Mutations at the interface of an antibody Fv with a DUF7572 protein

The target is a DUF7572 domain-containing protein from an unclassified member of the Caudoviricetes. Its site combines a loop rich in charged residues with a largely hydrophobic surface formed by strands and neighbouring loops.

Target sequence: MTIDIAPQARTKIATLVKRDLDGFRGEAHLYHVTDGVHEGYVVVSGVVAFDTGPETYIFPADEHGNVVSWGELAGSFKGDIDHERALRDAGFTISLGELRAA

Starting Fv: VH: EVQLVESGAEVKKPGASVKVSCKASGYTFTRYLIHWVRQAPGQRLEWMGWIYPVDGTAKYSQKFQDRVTITRDTSASTAYMELSSLRSEDTAIYYCAREQEPGGGFSFLVIRFVMDYWGQGTLVTVSS VL: QSALTQPASVSGSPGQSITISCTGTSSDVENLGDVSWFQQHPGKAPKLMLYDDSKRPSGVSSRFSGSKSGNTASLTISGLQAEDEADYYCSSEERKTYLVFGGGTKLTVL

Predicted structure:
Amino acid sequence: MTIDIAPQARTKIATLVKRDLDGFRGEAHLYHVTDGVHEGYVVVSGVVAFDTGPETYIFPADEHGNVVSWGELAGSFKGDIDHERALRDAGFTISLGELRAA
Amino acid sequence: EVQLVESGAEVKKPGASVKVSCKASGYTFTRYLIHWVRQAPGQRLEWMGWIYPVDGTAKYSQKFQDRVTITRDTSASTAYMELSSLRSEDTAIYYCAREQEPGGGFSFLVIRFVMDYWGQGTLVTVSS
Amino acid sequence: QSALTQPASVSGSPGQSITISCTGTSSDVENLGDVSWFQQHPGKAPKLMLYDDSKRPSGVSSRFSGSKSGNTASLTISGLQAEDEADYYCSSEERKTYLVFGGGTKLTVL
Repeated sequence: MTIDIAPQARTKIATLVKRDLDGFRGEAHLYHVTDGVHEGYVVVSGVVAFDTGPETYIFPADEHGNVVSWGELAGSFKGDIDHERALRDAGFTISLGELRAA
Repeated sequence: EVQLVESGAEVKKPGASVKVSCKASGYTFTRYLIHWVRQAPGQRLEWMGWIYPVDGTAKYSQKFQDRVTITRDTSASTAYMELSSLRSEDTAIYYCAREQEPGGGFSFLVIRFVMDYWGQGTLVTVSS
Repeated sequence: QSALTQPASVSGSPGQSITISCTGTSSDVENLGDVSWFQQHPGKAPKLMLYDDSKRPSGVSSRFSGSKSGNTASLTISGLQAEDEADYYCSSEERKTYLVFGGGTKLTVL
């Protein structure tokens, strides 16, 4: 059996901080994000737009859930509301704090 | 022309519930948030909550959270506010109000609490 | 819940200018959020006069102006007219979570 050793890519981890932030239409969640060297926060917003239907967006945020730039990040998509899919499409592994012990 | 027309005045006994309607016309109902605000006689205005009519998401003031339910019927362009377990201090005029036109780009995602058009008000009197 | 303090009443003569203040009751560490001002005539619904501290909606006279500095917002009405006699309420949004109204100011035009 051969063990494949490849150069370690940085692991991008998103950890849920707060669900259903106040002040947004639809559901917006705050995640702490890190690549092991840098860290920050993002808001992942799921909304049903009145004309275009369901959409999911990732925005850079501060630790309190305030969006700091309305430039959407990679992983944002239209056609559905799926907060975790947006993060996975952005390359994050989602940390499930409630499931840590398992 | 934008109009919000509320249901007629109500007289209720303590412990009952009341449901006030707010029928919108002259604009795309689902595009705008609806707020509910009350005013007891001689008192300040009190914000109660809002609803996003597209998906029915509602948020409530902490004071009213346990007794208020805000809903809508998009086919009727109508929002509703129901207040349960009424007390005499719930005697007030209940207003619906539309949130102002959302800004361009993604700014529409954020609640602004700017209420540009108001219903005429519904007097709810709670007495034994 | 936090309150906004307004004077109970103000008065002025036709043609004068008056200012109504709106002050948060919290310490220096809390500033007002975005402020709106509402005019309410007896038996009528409130009418939005100013939003985002100083912006006027379409159809509101330029005699109405607003400002905010720190924990105090102000509504100024110039060239007072009889129809300006009404109750005036300020409001402040708090962290986009809820809205607080002031106690109201009765403006009398003498």

Binder residues are marked HC (heavy chain) or LC (light chain), and numbering is sequential along each chain. All structures and effects on binding are computed, not measured.

In the starting model, the backbone of CDR-H3 hydrogen-bonds to target G23 and R25, while its side chains cover target F24, V47, Y57, F59 and W70. CDR-H1 and CDR-H2 meet target R25, V48 and F50. HC K59 forms a salt bridge with target D20, and LC T97 rests against target D22. Each mutant is compared with its parent, the best design at that point.

(1) Changing K to R at LC position 96 leaves predicted binding unchanged. This CDR-L3 lysine only grazes target D22 and G23, and arginine does the same. The mutation keeps the positive charge and adds no interaction, and the starting design remains the parent.

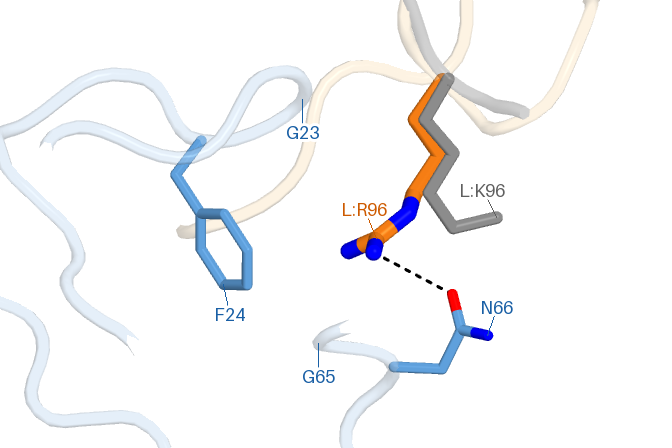
K to R at LC position 96, with the old side chain in gray, the new one in orange, and target G23, F24, G65 and N66 in blue. Throughout, dashed lines are the polar contacts of just the one model drawn; only those that persist from model to model count as bonds in the text.

(2) The mutant with L to H at HC position 33 is predicted to bind worse. The leucine, in CDR-H1, lies against target R25, whereas the histidine cannot be placed reliably. A polar ring may be a poor substitute for an aliphatic group beside this arginine. Leucine stays.

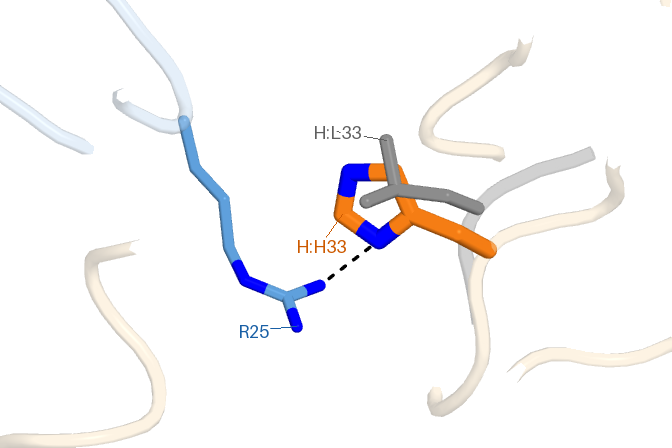
L to H at HC position 33, shown with target R25.

(3) Mutation of Y to R at HC position 52 is expected to reduce affinity sharply. The CDR-H2 tyrosine leans on target R25 and hydrogen-bonds to the backbone of target V48. The new arginine's position is uncertain, but bringing a positive charge close to target R25 is a plausible cause of the loss. The mutation is dropped.

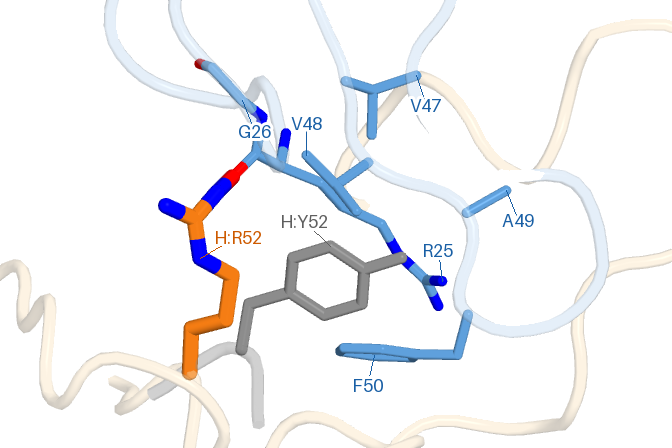
Y to R at HC position 52, with target R25, G26 and V47 to F50.

(4) An I to N mutation at HC position 111 is predicted to impair binding severely. In the parent, this CDR-H3 isoleucine contacts target G23, F24 and R25 and makes a main-chain hydrogen bond with the glycine. Asparagine has no dependable modelled position. Being polar and unbranched at the β-carbon, it may fail to support the local packing and backbone shape. Isoleucine is retained.

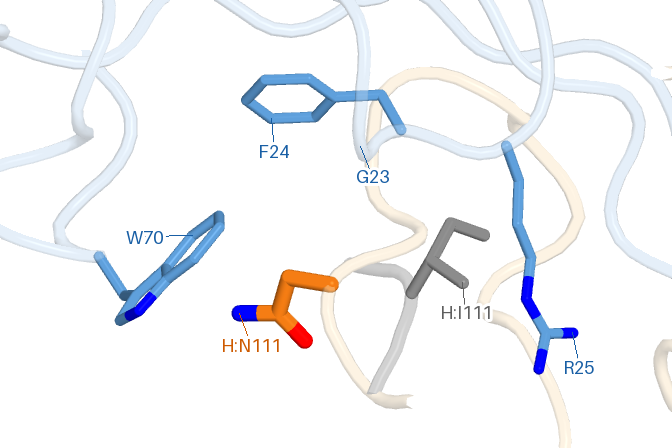
I to N at HC position 111, overlaid on the parent's pose, with target G23, F24, R25 and W70.

(5) With I to T at HC position 111, predicted binding is about the same. Threonine preserves the backbone bond and packing with target G23 but gives up target F24 and R25. HC W50 and HC V110 also settle against target G23, while HC R31 loses its backbone hydrogen bond to target R25. Since threonine is tolerated and asparagine is not, β-branching may matter more here than hydrophobicity alone. The parent is kept.

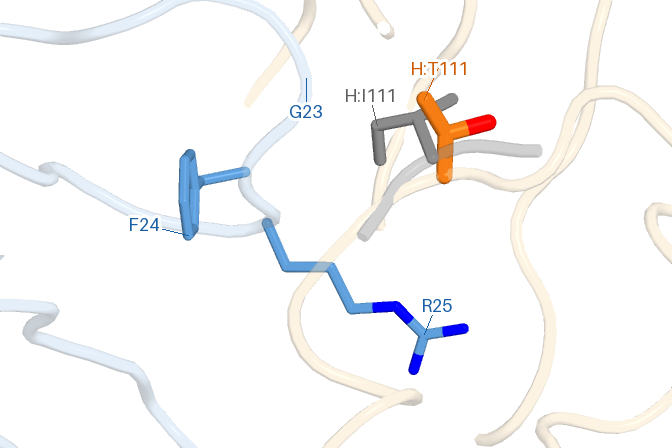
I to T at HC position 111, beside target G23, F24 and R25.

(6) Combining R to Y at HC position 31 with P to I at HC position 102 is expected to hurt binding. HC R31, in CDR-H1, contacts target F50 and bonds through its backbone to target R25, which HC P102 in CDR-H3 only brushes. Neither new residue is located with confidence, so the contacts do not explain the loss or show which mutation causes it. Neither is kept.

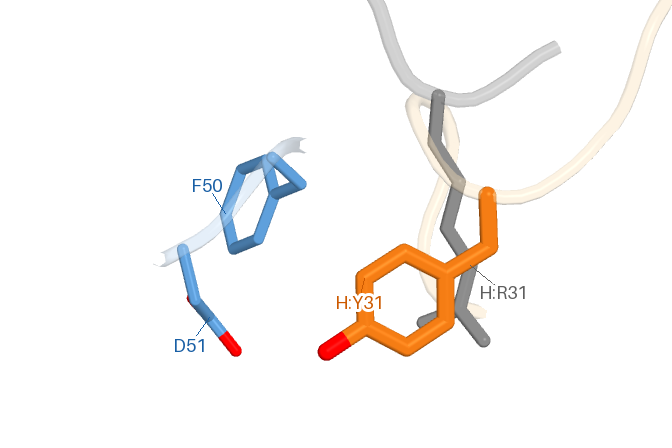
R to Y at HC position 31, with target F50 and D51.

(7) Predicted binding is reduced by T to I at HC position 30 together with V to S at HC position 110. The CDR-H1 threonine scarcely reaches target F50, while the CDR-H3 valine sits against target F24 and W70. The placement of both replacements is unclear. Losing a nonpolar side chain beside these aromatic rings is a reasonable explanation, although the mutations are not tested separately. Both are discarded.

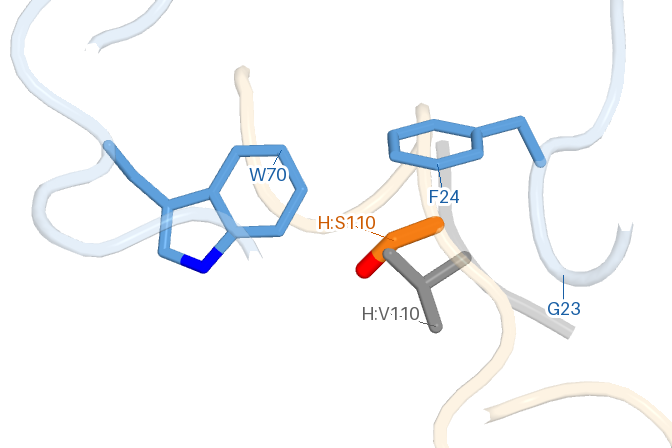
V to S at HC position 110, with target G23, F24 and W70.

(8) The mutant carrying F to M at HC position 106 is predicted to bind much like the parent. Methionine keeps this CDR-H3 position in contact with target Y57, F59 and W70, but not target E72. Nearby, HC S107 now meets target W70 and HC F108 meets target R25. A flexible hydrophobic chain appears adequate for this aromatic patch, but it offers no advantage and is not adopted.

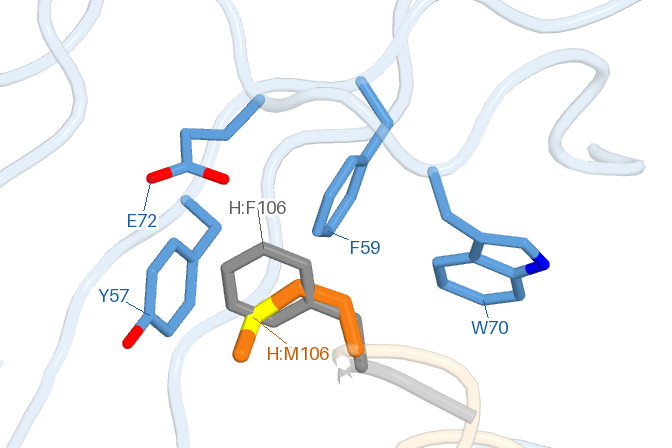
F to M at HC position 106, among target Y57, F59, W70 and E72.

(9) Changing F to W at HC position 108 is expected to enhance affinity. Both residues, in CDR-H3, contact target V47 and form a backbone hydrogen bond to target R25. The larger indole also lies against target R25 and A49. This wider coverage, possibly with a cation–π contribution from the arginine, seems to outweigh the loss of the HC R31 backbone bond to target R25. This mutant becomes the parent.

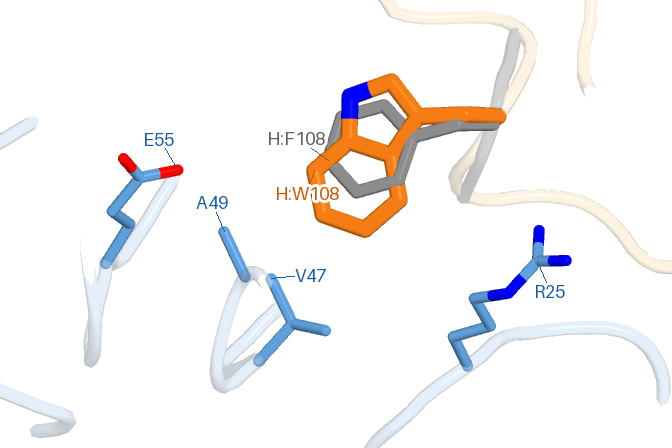
F to W at HC position 108, with target R25, V47, A49 and E55.

(10) Pairing T to L at HC position 28 with T to N at HC position 57 leaves predicted binding essentially unchanged. In CDR-H1, leucine rests on target F50 as threonine does. In CDR-H2, asparagine replaces a glancing contact with target G26 by a hydrogen bond to the backbone of target R25. The bond may only repay the cost of removing water from the amide. The pair is not carried forward.

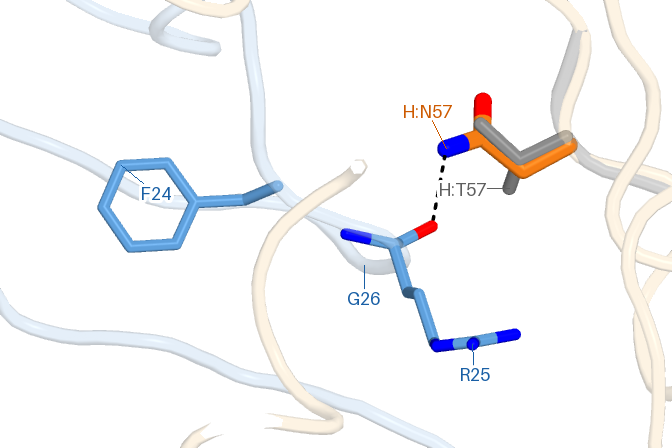
T to N at HC position 57, near target F24, R25 and G26.

(11) Mutation of Y to D at HC position 52 is expected neither to help nor to hurt. Aspartate gives up the ring's packing on target R25 and the hydrogen bond to target V48, and forms a salt bridge with the arginine instead. HC R31 regains its backbone bond to target R25 as HC W108 loses its own. Charge pairing apparently compensates for the ring, which fits the poor prediction for arginine here. Tyrosine stays.

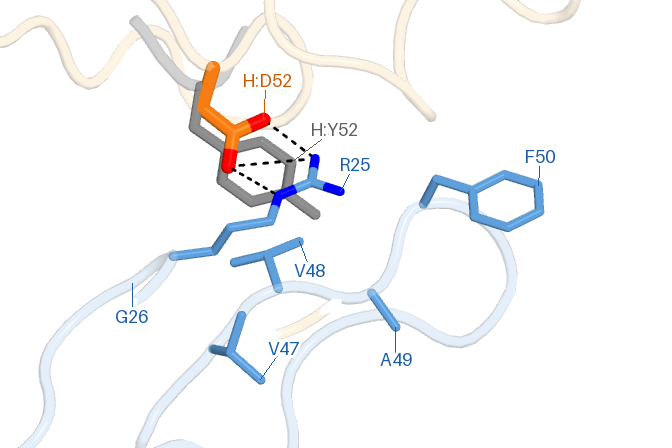
Y to D at HC position 52, with target R25, G26 and V47 to F50.

(12) With L to Y at HC position 33, the Fv is predicted to bind far worse. Tyrosine still contacts target R25, as leucine does, but the salt bridge between HC K59 and target D20 disappears. The bulky ring may shift the target loop relative to the binder, and the histidine result likewise suggests that rings fit badly here. The parent stands.

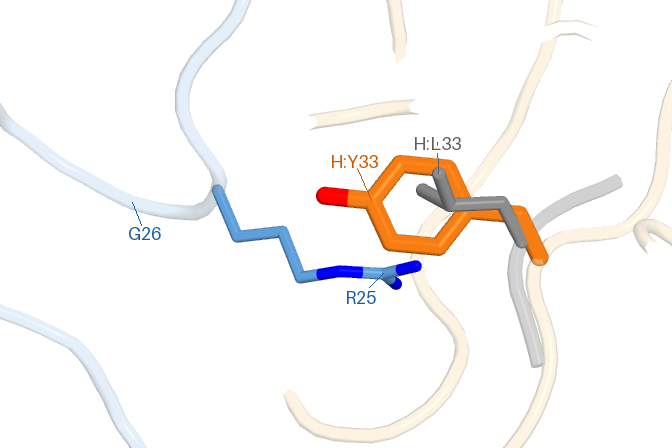
L to Y at HC position 33, with target R25 and G26.

(13) An L to I mutation at HC position 33 has little effect on predicted binding. Isoleucine takes over leucine's contact with target R25, and nothing is gained or lost elsewhere. The position seems to suit a medium-sized aliphatic side chain with either branching pattern. Leucine is retained.

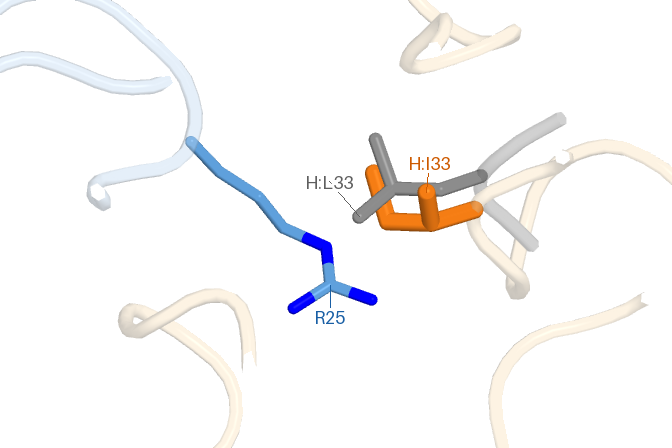
L to I at HC position 33, next to target R25.

(14) Together, V to A at HC position 54 and W to F at HC position 108 are predicted to impair binding. The CDR-H2 valine fits against target V48 and F50, which alanine hardly reaches. Phenylalanine keeps the backbone bond and the contact with target V47 but no longer covers target R25 and A49. HC D55 now meets target V48, and HC R31 recovers its bond to target R25. Reversing the gain of mutant 9 probably contributes to the loss, leaving alanine's share unknown. Neither mutation is kept.

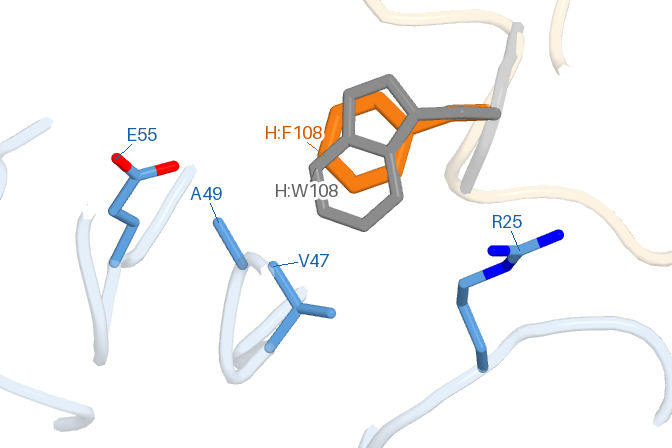
W to F at HC position 108, with target R25, V47, A49 and E55.

(15) Changing F to Y at HC position 106 is predicted to improve binding. Tyrosine maintains the ring's contacts with target Y57, F59, W70 and E72 and adds a hydrogen bond to the glutamate. Neither phenylalanine nor methionine has a side-chain donor for this carboxylate, so the hydroxyl is the likely source of the gain. The new parent carries HC Y106 and HC W108.

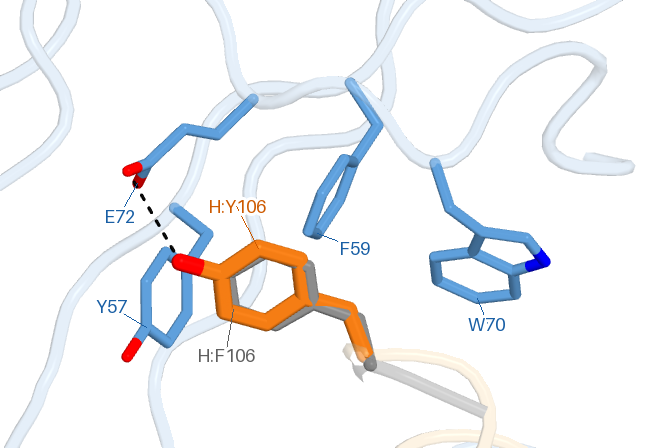
F to Y at HC position 106, among target Y57, F59, W70 and E72.

(16) The mutant with T to S at HC position 57 and L to I at HC position 109 is predicted to bind better. Neither residue at HC position 57 makes a persistent target contact. In CDR-H3, isoleucine keeps the main-chain bond with target R25 and the contacts with target V47 and F59, but exchanges target W70 for Y57. A closer fit to the strands may explain the gain, though neither mutation is tested alone. Both are carried forward.

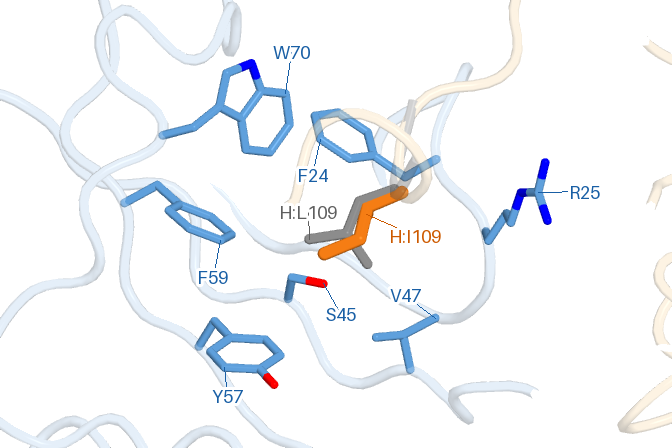
L to I at HC position 109, with target residues including R25, V47, Y57, F59 and W70.

Mutant 16 is the best design overall. It has a confidently modelled interface and is predicted to bind far better than the starting Fv. Its mutations are all in the HC: T to S at position 57, F to Y at position 106, F to W at position 108 and L to I at position 109.

Final Fv: VH: EVQLVESGAEVKKPGASVKVSCKASGYTFTRYLIHWVRQAPGQRLEWMGWIYPVDGSAKYSQKFQDRVTITRDTSASTAYMELSSLRSEDTAIYYCAREQEPGGGYSWIVIRFVMDYWGQGTLVTVSS VL: QSALTQPASVSGSPGQSITISCTGTSSDVENLGDVSWFQQHPGKAPKLMLYDDSKRPSGVSSRFSGSKSGNTASLTISGLQAEDEADYYCSSEERKTYLVFGGGTKLTVL

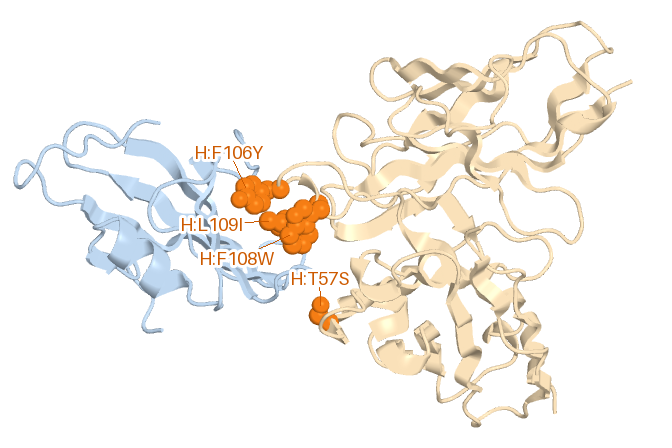
The whole final complex, with the target in pale blue, the binder in pale orange and the side chains that differ from the start as orange spheres.

Against this target, the predictions favor a CDR-H3 whose backbone bonds to target G23 and R25 while its side chains cover the adjacent hydrophobic surface. HC position 106 does best with tyrosine, which meets both the aromatic patch and target E72, and HC position 108 with tryptophan, which spans target R25, V47 and A49. Branched aliphatic residues appear to suit HC positions 109 and 110, as valine does at HC position 54, although this evidence comes from double mutants. HC position 111 accepts β-branched isoleucine or threonine.

Around target R25, the predictions favor leucine or isoleucine at HC position 33 and tyrosine or aspartate at HC position 52, with the salt bridge from HC K59 to target D20 intact. They argue against histidine or tyrosine at HC position 33, arginine at HC position 52 and asparagine at HC position 111.